Student: The target is a core-binding (CB) domain-containing protein from unclassified Methanosarcina.

Target sequence: MKTIKEVLLEFLEEQKRDRSPRTYNDYENLVSLFEEYLDNCAFDDLYEEDQELYKEKHKNEQKEYCQIFDLAYIVPLDIEYFLGDYLINDFGGSATFVETSRQFFRKFLPWAYEIDYIDPEHYVELVEVVGGITK

Starting binder: GPRPVEDEYLRTRRAMLALAEVLPAEELERVTGEMVGEITGDSPAQKRKRAALRRLARELVEAKAQ

Here is the predicted structure of the unmutated complex.
């Protein structure tokens, strides 16, 4: 099982050859922000067993959410809220940076699905929220 | 899924999208406002769910007004 952090790092390393230095730097920044969002916010609404696992790993191994859980623990609301509220209101990102972040997920999610890091139903649900209300 | 709040979020989101296909902007605004108003929990996850759905409702209404 690969963690969220490991998978995001793997994808970034692959993107390094294909993207301009500016786009790649933006991808590094948004991945850091997305991990920060998950690490600070995503544990709040886990089922009891997963909350207990999180608390044990966090306390005893100094691990964050993205170091404990795999991609099954990224849910559609995480992506929707990150792109629609977190980046704008908490980080203060430009419209251009938000759009770059949206394009990142448009590349990342199919890549993760192709290599079996995300099951088909989960993939469809995540992709559904990346584009907002426009197709 | 791994988070209790997620199933309610997706169901509500999909319902708003379906209503946007058939309702004019004024009615859509009223109905989606009621749907968001039914999300009353004060946990951080419920607040994020409410915020995301409120923004979606606004965007859908704006899209119909154009």
């Amino acid at each position: 099982m690969k963690t969220i952090k490991e998978v995001l790092l793997e994808f970034l390393e692959e993107q390094k050859r294909d993207r301009s230095p500016r786009t790649y730097n933006d991808y590094e920044n948004l991945v850091s922000l997305f991990e920060e969002y998950l690490d600070n916010c995503a544990f709040d609404d886990l089922y009891e067993e997963d909350q207990e696992l999180y608390k044990e790993k966090h306390k005893n191994e100094q691990k964050e959410y993205c170091q404990i859980f795999d991609l099954a623990y990224i849910v559609p609301l995480d992506i929707e809220y990150f792109l629609g509220d977190y980046l704008i209101n908490d980080f203060g990102g430009s419209a251009t940076f938000v759009e770059t972040s949206r394009q990142f997920f448009r590349k990342f999610l199919p890549w993760a699905y192709e290599i079996d890091y995300i099951d088909p139903e989960h993939y469809v649900e995540l992709v559904e929220v990346v584009g907002g209300i426009t197709k | 899924g791994p988070r209790p709040v997620e199933d309610e979020y997706l169901r509500t989101r999909r319902a708003m999208l379906a209503l946007a296909e058939v309702l004019p902007a004024e009615e859509l605004e009223r109905v989606t406002g009621e749907m968001v108003g039914e999300i009353t929990g004060d946990s951080p996850a419920q607040k994020r769910k409410r915020a995301a759905l409120r923004r979606l409702a606004r965007e859908l209404v704006e899209a119909k007004a154009q």

Tutor: Every structure and outcome here is predicted, and nothing is measured.

Student: If R13Q and A52E go into the binder, is the complex more or less stable?

Tutor: Far less stable, by prediction. The binder's Arg13 rests against target Val129 and hydrogen-bonds to the Gly132 backbone, while the variant cannot be placed reliably. Glutamine may lack the reach, or the new glutamate may repel target Glu80 and Asp85.

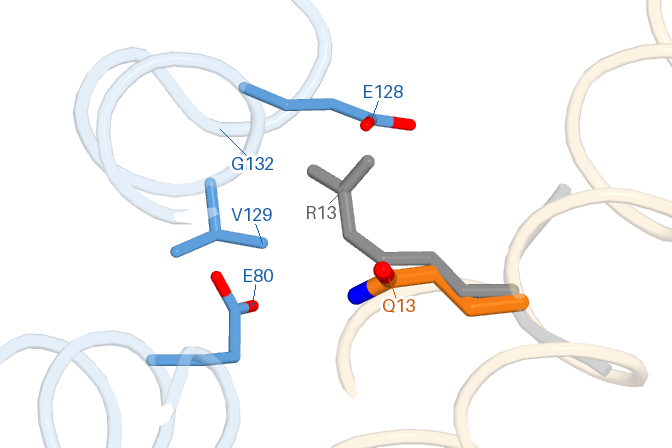
R13Q overlaid on the baseline pose near target Val129 and Gly132, with the old side chain gray, the new one orange and target residues blue. Only one of the repeated predictions is pictured each time, with dashes for its possible hydrogen bonds; the description keeps to bonds found in a majority of the models.

Student: Where does the P4V variant land relative to the baseline?

Tutor: Far below it in predicted binding. Pro4, in the binder's opening loop, lies against target Tyr47, and with valine no convincing complex emerges. Proline's ring may hold that loop in a useful shape.

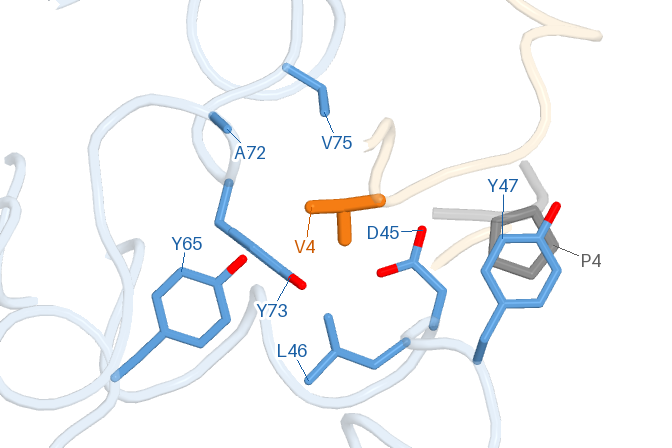
P4V overlaid on the baseline pose near target Asp45, Leu46 and Tyr47.

Student: Y9F with A51P: good idea or bad idea for binding?

Tutor: Bad idea; predicted binding drops. Like tyrosine, the binder's Phe9 meets target Pro76, Leu77 and Glu80. Binder position 51 loses its light touch on target Tyr81 and Asp85, and proline may strain the third helix, but the two effects cannot be separated.

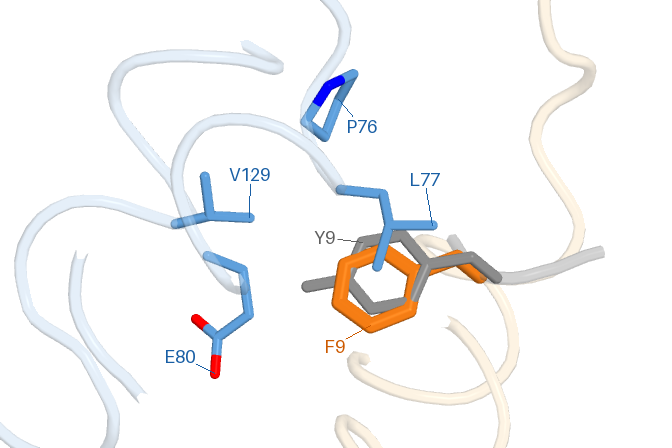
Y9F beside target Pro76, Leu77 and Glu80.

Student: Would R13F make the complex more or less stable?

Tutor: Much less stable in the prediction, with no dependable pose. Phenylalanine could in principle cover target Val129, but it has neither arginine's charge nor a side-chain donor for the Gly132 backbone.

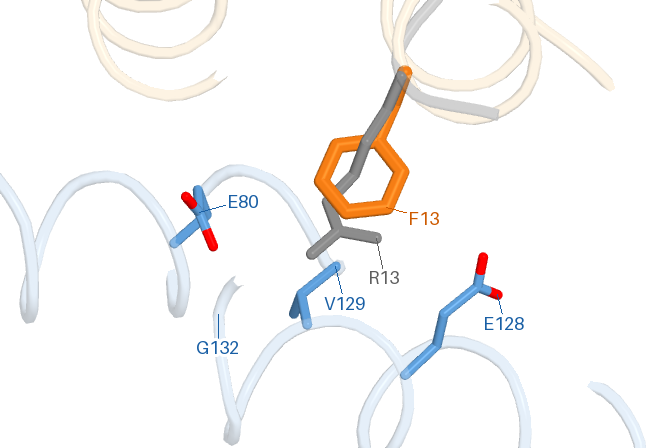
R13F overlaid on the baseline pose near target Val129 and Gly132.

Student: Where does a variant with R13E, L17I and R55A land?

Tutor: Far below the baseline, with no clear predicted placement. The binder's Arg55 forms salt bridges with target Glu80 and Asp85, whereas its Leu17 only grazes target Ile133. Removing one positive charge and reversing another probably suits this acidic surface poorly.

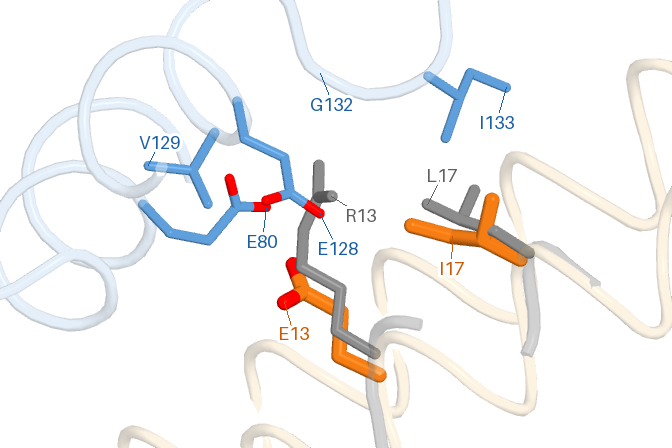
R13E and L17I overlaid on the baseline pose near target Glu80, Val129 and Ile133.

Student: Is L10I a good or bad idea?

Tutor: Bad; predicted binding falls sharply. The binder's Leu10 sits against target Pro76 and Glu125. Isoleucine keeps Pro76 but meets Leu77 and Glu80 as the pose shifts, and binder Glu6 leaves target Val75 and Pro76. Branching close to the backbone may fit poorly in this first helix.

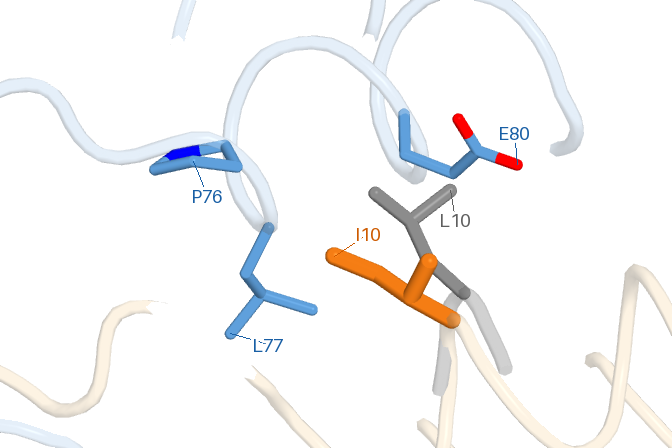
L10I near target Pro76, Leu77 and Glu80, with the old binder overlaid on the new pose.

Student: Does R3Y leave the complex more or less stable?

Tutor: Far less stable, as modelled. The binder's Arg3 pairs with target Asp45 and Asp78 and hydrogen-bonds to Tyr65 and the Ala42 backbone. Neutral tyrosine cannot form those salt bridges, which may be why the variant has no settled pose.

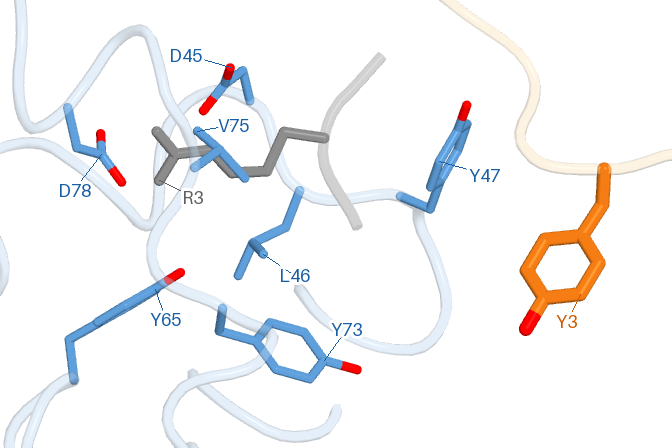
R3Y overlaid on the baseline pose near target Asp45, Tyr65 and Asp78.

Student: Where do G1D, L10F and R55E together land?

Tutor: Far below the baseline, without a trustworthy predicted complex. The binder's Glu55 would face Glu80 and Asp85, the target acids that arginine pairs with. Repulsion is plausible, though a bulkier binder Phe10 or an added acid near target Tyr47 could contribute.

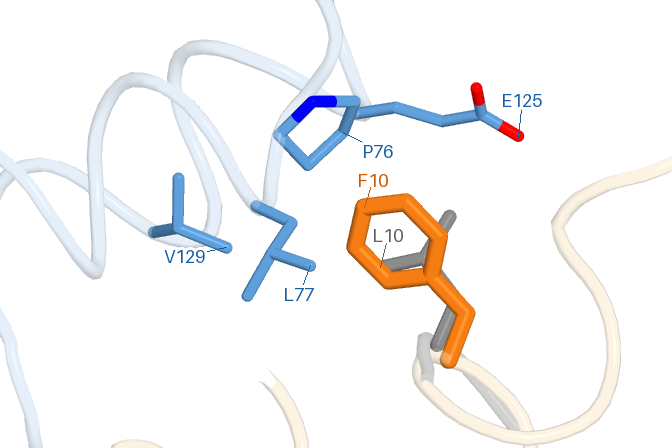
L10F overlaid on the baseline pose near target Pro76 and Glu125.

Student: L17F, R48Y and L60R: good or bad for binding?

Tutor: Bad; expected binding drops steeply, and the pose becomes uncertain. The binder's Arg48 lies against target Tyr37, Cys41 and Tyr81 and forms a salt bridge with Asp44, which tyrosine cannot do. The other replacements may also disturb the hydrophobic contact with target Ile133.

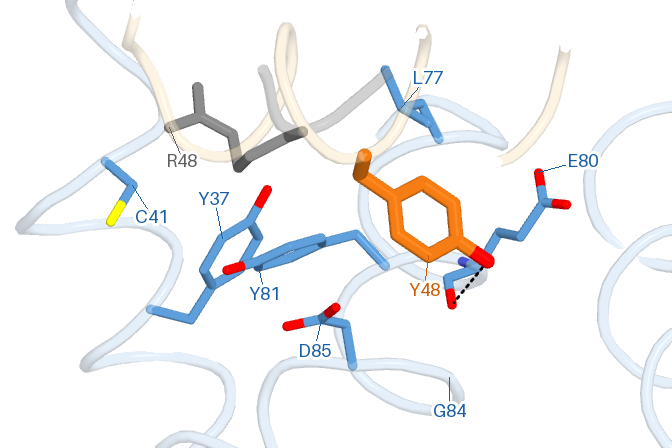
R48Y near target Tyr37, Cys41 and Tyr81.

Student: With Y9R, is the complex more or less stable?

Tutor: Predicted to be far less stable, with no reliable arrangement. The binder's Tyr9 covers target Pro76, Leu77 and Glu80. Despite the acid there, this patch seems to prefer a flat ring to a flexible positive side chain.

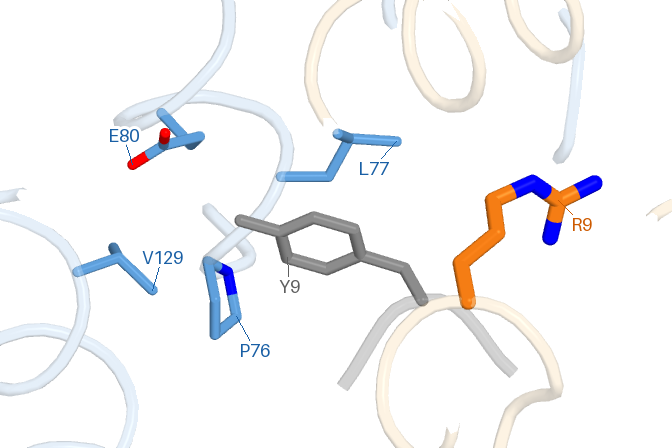
Y9R overlaid on the baseline pose near target Pro76, Leu77 and Glu80.

Student: How does R3A with R14K compare with the baseline?

Tutor: Far below it, and the predicted placement is unclear. Alanine cannot supply the binder's salt bridges to target Asp45 and Asp78. That seems the likelier cause, since lysine could still pair with target Glu128 as the binder's Arg14 does.

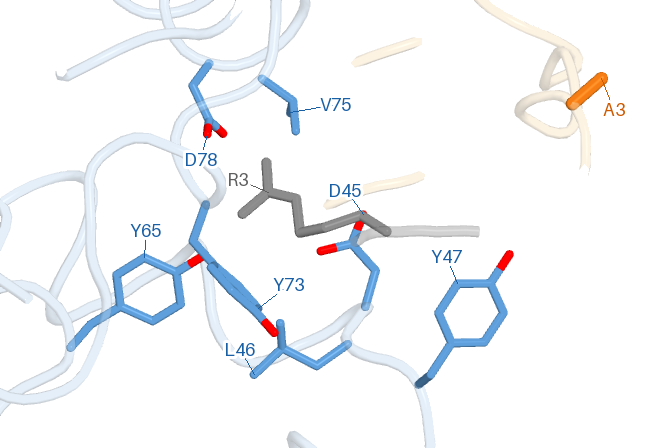
R3A overlaid on the baseline pose near target Asp45, Tyr65 and Asp78.

Student: Is P2M a good or bad idea?

Tutor: Good; predicted affinity rises, and this becomes the baseline. Methionine gives up proline's contact with target Tyr73 and Val75, but the loop rearranges: binder Pro4 meets target Ala72 and Tyr73, and binder Arg3 pairs with target Glu125 while losing its packing against Asp45 and Leu46. The benefit appears indirect.

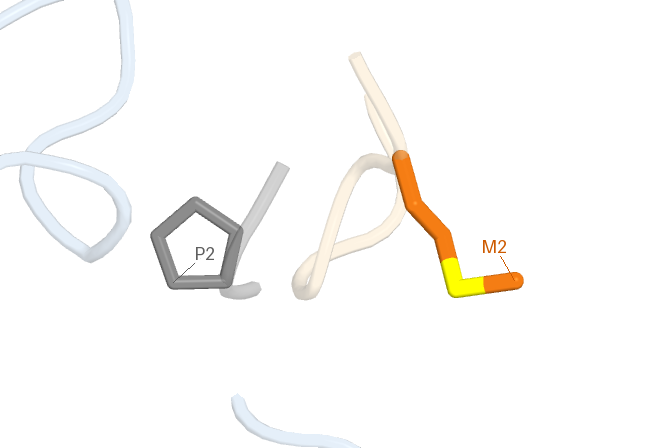
P2M with the old binder overlaid on the new pose and no target residue close enough to draw.

Student: Would M2P, P4K and A45G make that complex more or less stable?

Tutor: More stable by prediction, so all three carry forward. The binder's restored Pro2 regains target Tyr73 and Val75. Its Lys4 lies along target Asp45, Leu46 and Tyr47, with a backbone-to-backbone hydrogen bond to Asp45, and its Arg3 pairs with that aspartate again. Binder Gly45 only brushes the target, so the loop's fit may explain the gain.

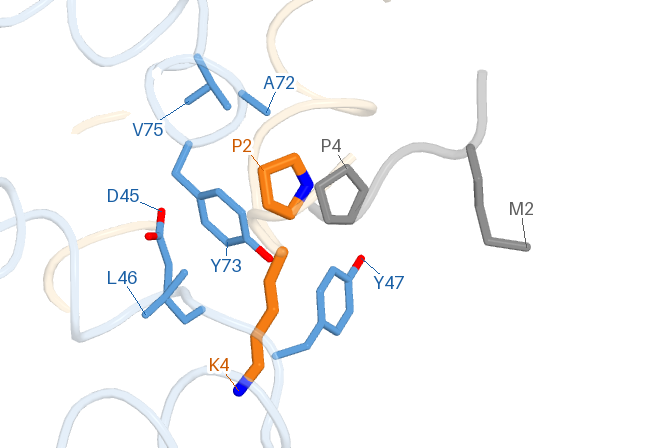
P4K and M2P near target Asp45, Tyr47, Tyr73 and Val75, with the old binder overlaid on the new pose.

Student: Where does a variant with G1S, K4I and G45A land?

Tutor: Far below the new baseline in predicted binding. The binder's Ile4 keeps the backbone bond but packs only against target Tyr47, while binder positions 1 and 45 stay marginal. Hydrogen bonds to target Leu77 and Gly132 also vanish. Together with P4V, this hints that position 4 dislikes branching near the backbone.

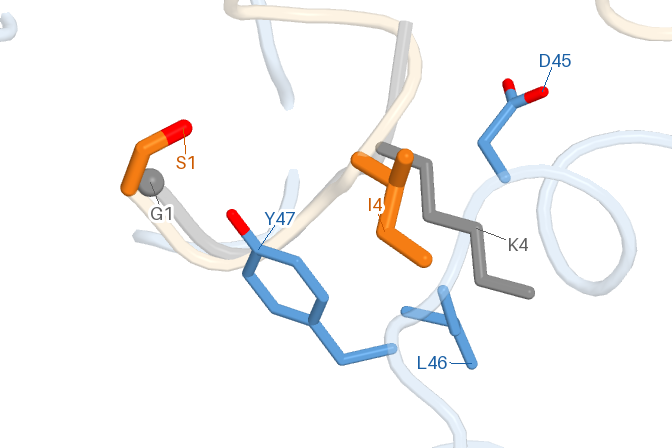
K4I and G1S near target Asp45, Leu46 and Tyr47.

Student: G1R with R55S: good idea or bad?

Tutor: Bad; computed binding weakens. The binder's Ser55 still bonds to the backbone of target Gly84 but loses the salt bridge to Glu80. Binder Arg1 merely skims target Tyr47, so its charge probably offers little compensation.

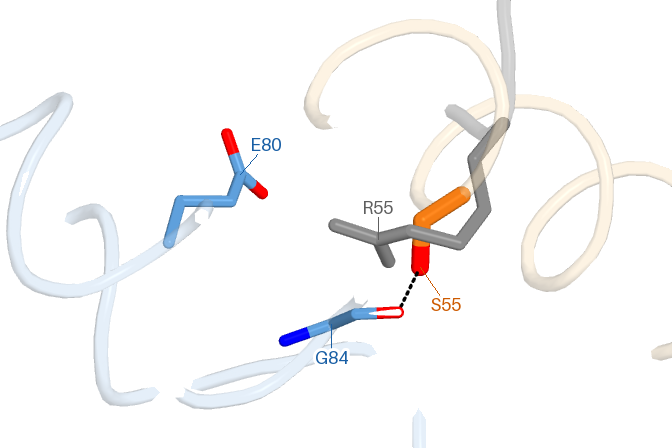
R55S beside target Glu80 and Gly84.

Student: If Y9F and K49A go in, is the complex more or less stable?

Tutor: More stable, as modelled, and this is now the baseline. The binder's Phe9 keeps tyrosine's contacts, its Ala49 settles against target Leu77, which lysine hardly touches, and its Val5 gains a backbone hydrogen bond to target Asp45. Since Y9F loses alongside A51P, the accompanying replacement may be decisive, though none is tested alone.

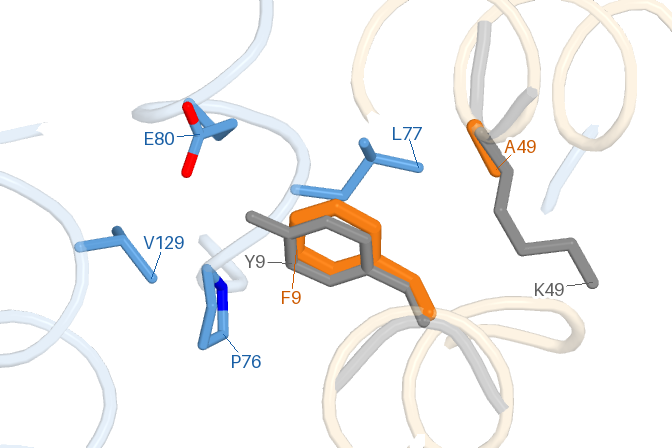
Y9F and K49A near target Pro76, Leu77 and Glu80.

Student: Where do R13K, E59K and A63S put the design?

Tutor: Far below the baseline, by prediction. The binder's Lys13 still touches target Val129 but loses the Glu80 salt bridge and Gly132 hydrogen bond that arginine makes in this baseline. Charge alone seems insufficient, although the other replacements also loosen contact with target Ile133.

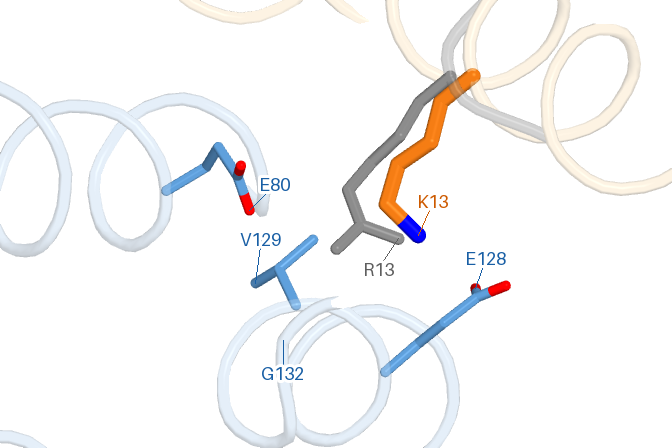
R13K near target Glu80, Val129 and Gly132.

Student: Is L10K good or bad for binding?

Tutor: Neither, really. Predicted binding holds steady, and the baseline keeps leucine. Lysine preserves the packing against target Pro76 and Glu125 and adds a salt bridge to the latter. That may be offset as binder Glu6 nears the same acid and loses its hydrogen bond to target Leu77.

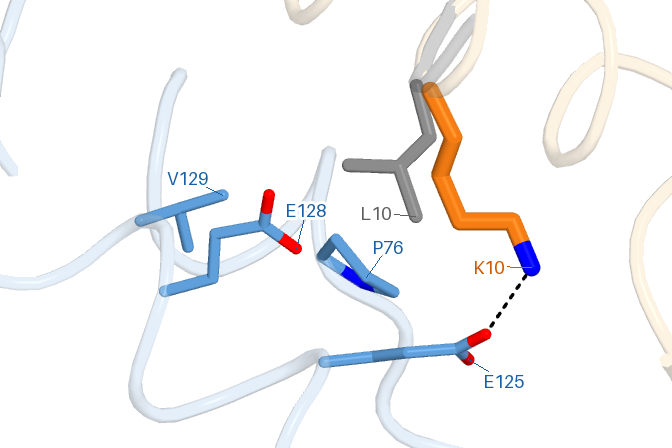
L10K beside target Pro76 and Glu125.

Student: Would R13M, R48P and L60N make the complex more or less stable?

Tutor: Far less stable in the prediction, and the pose shifts. The binder's Met13 and Asn60 make no lasting contact, while its Pro48 trades target Tyr37 and Cys41 for Leu77 and Glu80. Lost arginine interactions, a strained helix and an uncovered target Ile133 could all contribute.

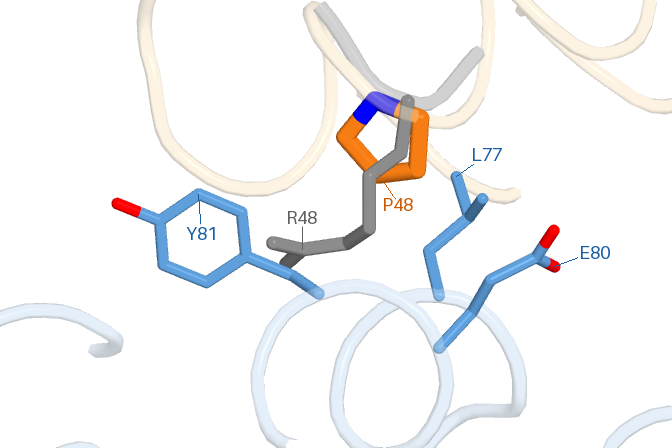
R48P near target Leu77, Glu80 and Tyr81, with the old binder overlaid on the new pose.

Student: Which design comes out best overall?

Tutor: The one carrying P4K, Y9F, A45G and K49A. Its predicted binding is far better than the starting binder's, and its interface is modelled with confidence.

Final binder: GPRKVEDEFLRTRRAMLALAEVLPAEELERVTGEMVGEITGDSPGQKRARAALRRLARELVEAKAQ

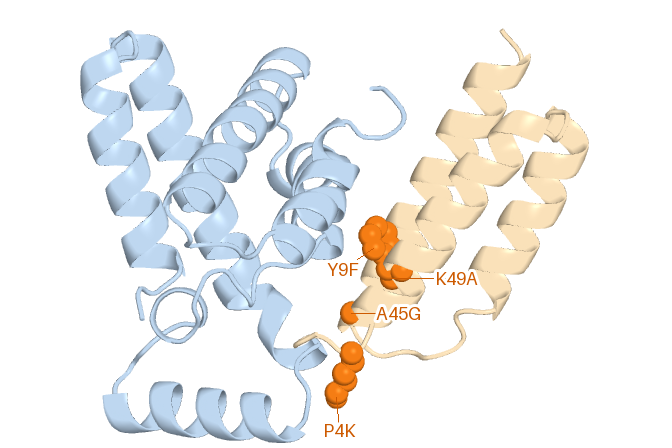
The final complex, with the target pale blue, the binder pale orange and side chains that differ from the start as orange spheres.

Student: What does this target want from a binder?

Tutor: The predictions favor arginines that combine salt bridges with hydrogen bonds: binder Arg3 at target Asp45 and Asp78, binder Arg13 at target Glu80 and Gly132, and binder Arg55 at target Glu80, Gly84 and Asp85. They also favor keeping binder Arg48 against target Tyr37, Cys41 and Tyr81, though the evidence for positions 48 and 55 comes only from combined replacements.

Around target Pro76 and Leu77, they favor an aromatic ring at binder position 9, leucine or lysine at 10 and probably alanine at 49. Lysine appears to suit binder position 4, and the binder's Leu56 and Leu60 cover target Ile133. They argue against acids facing the target's acids, proline at 48 or 51, and side chains branched near the backbone at 4 or 10.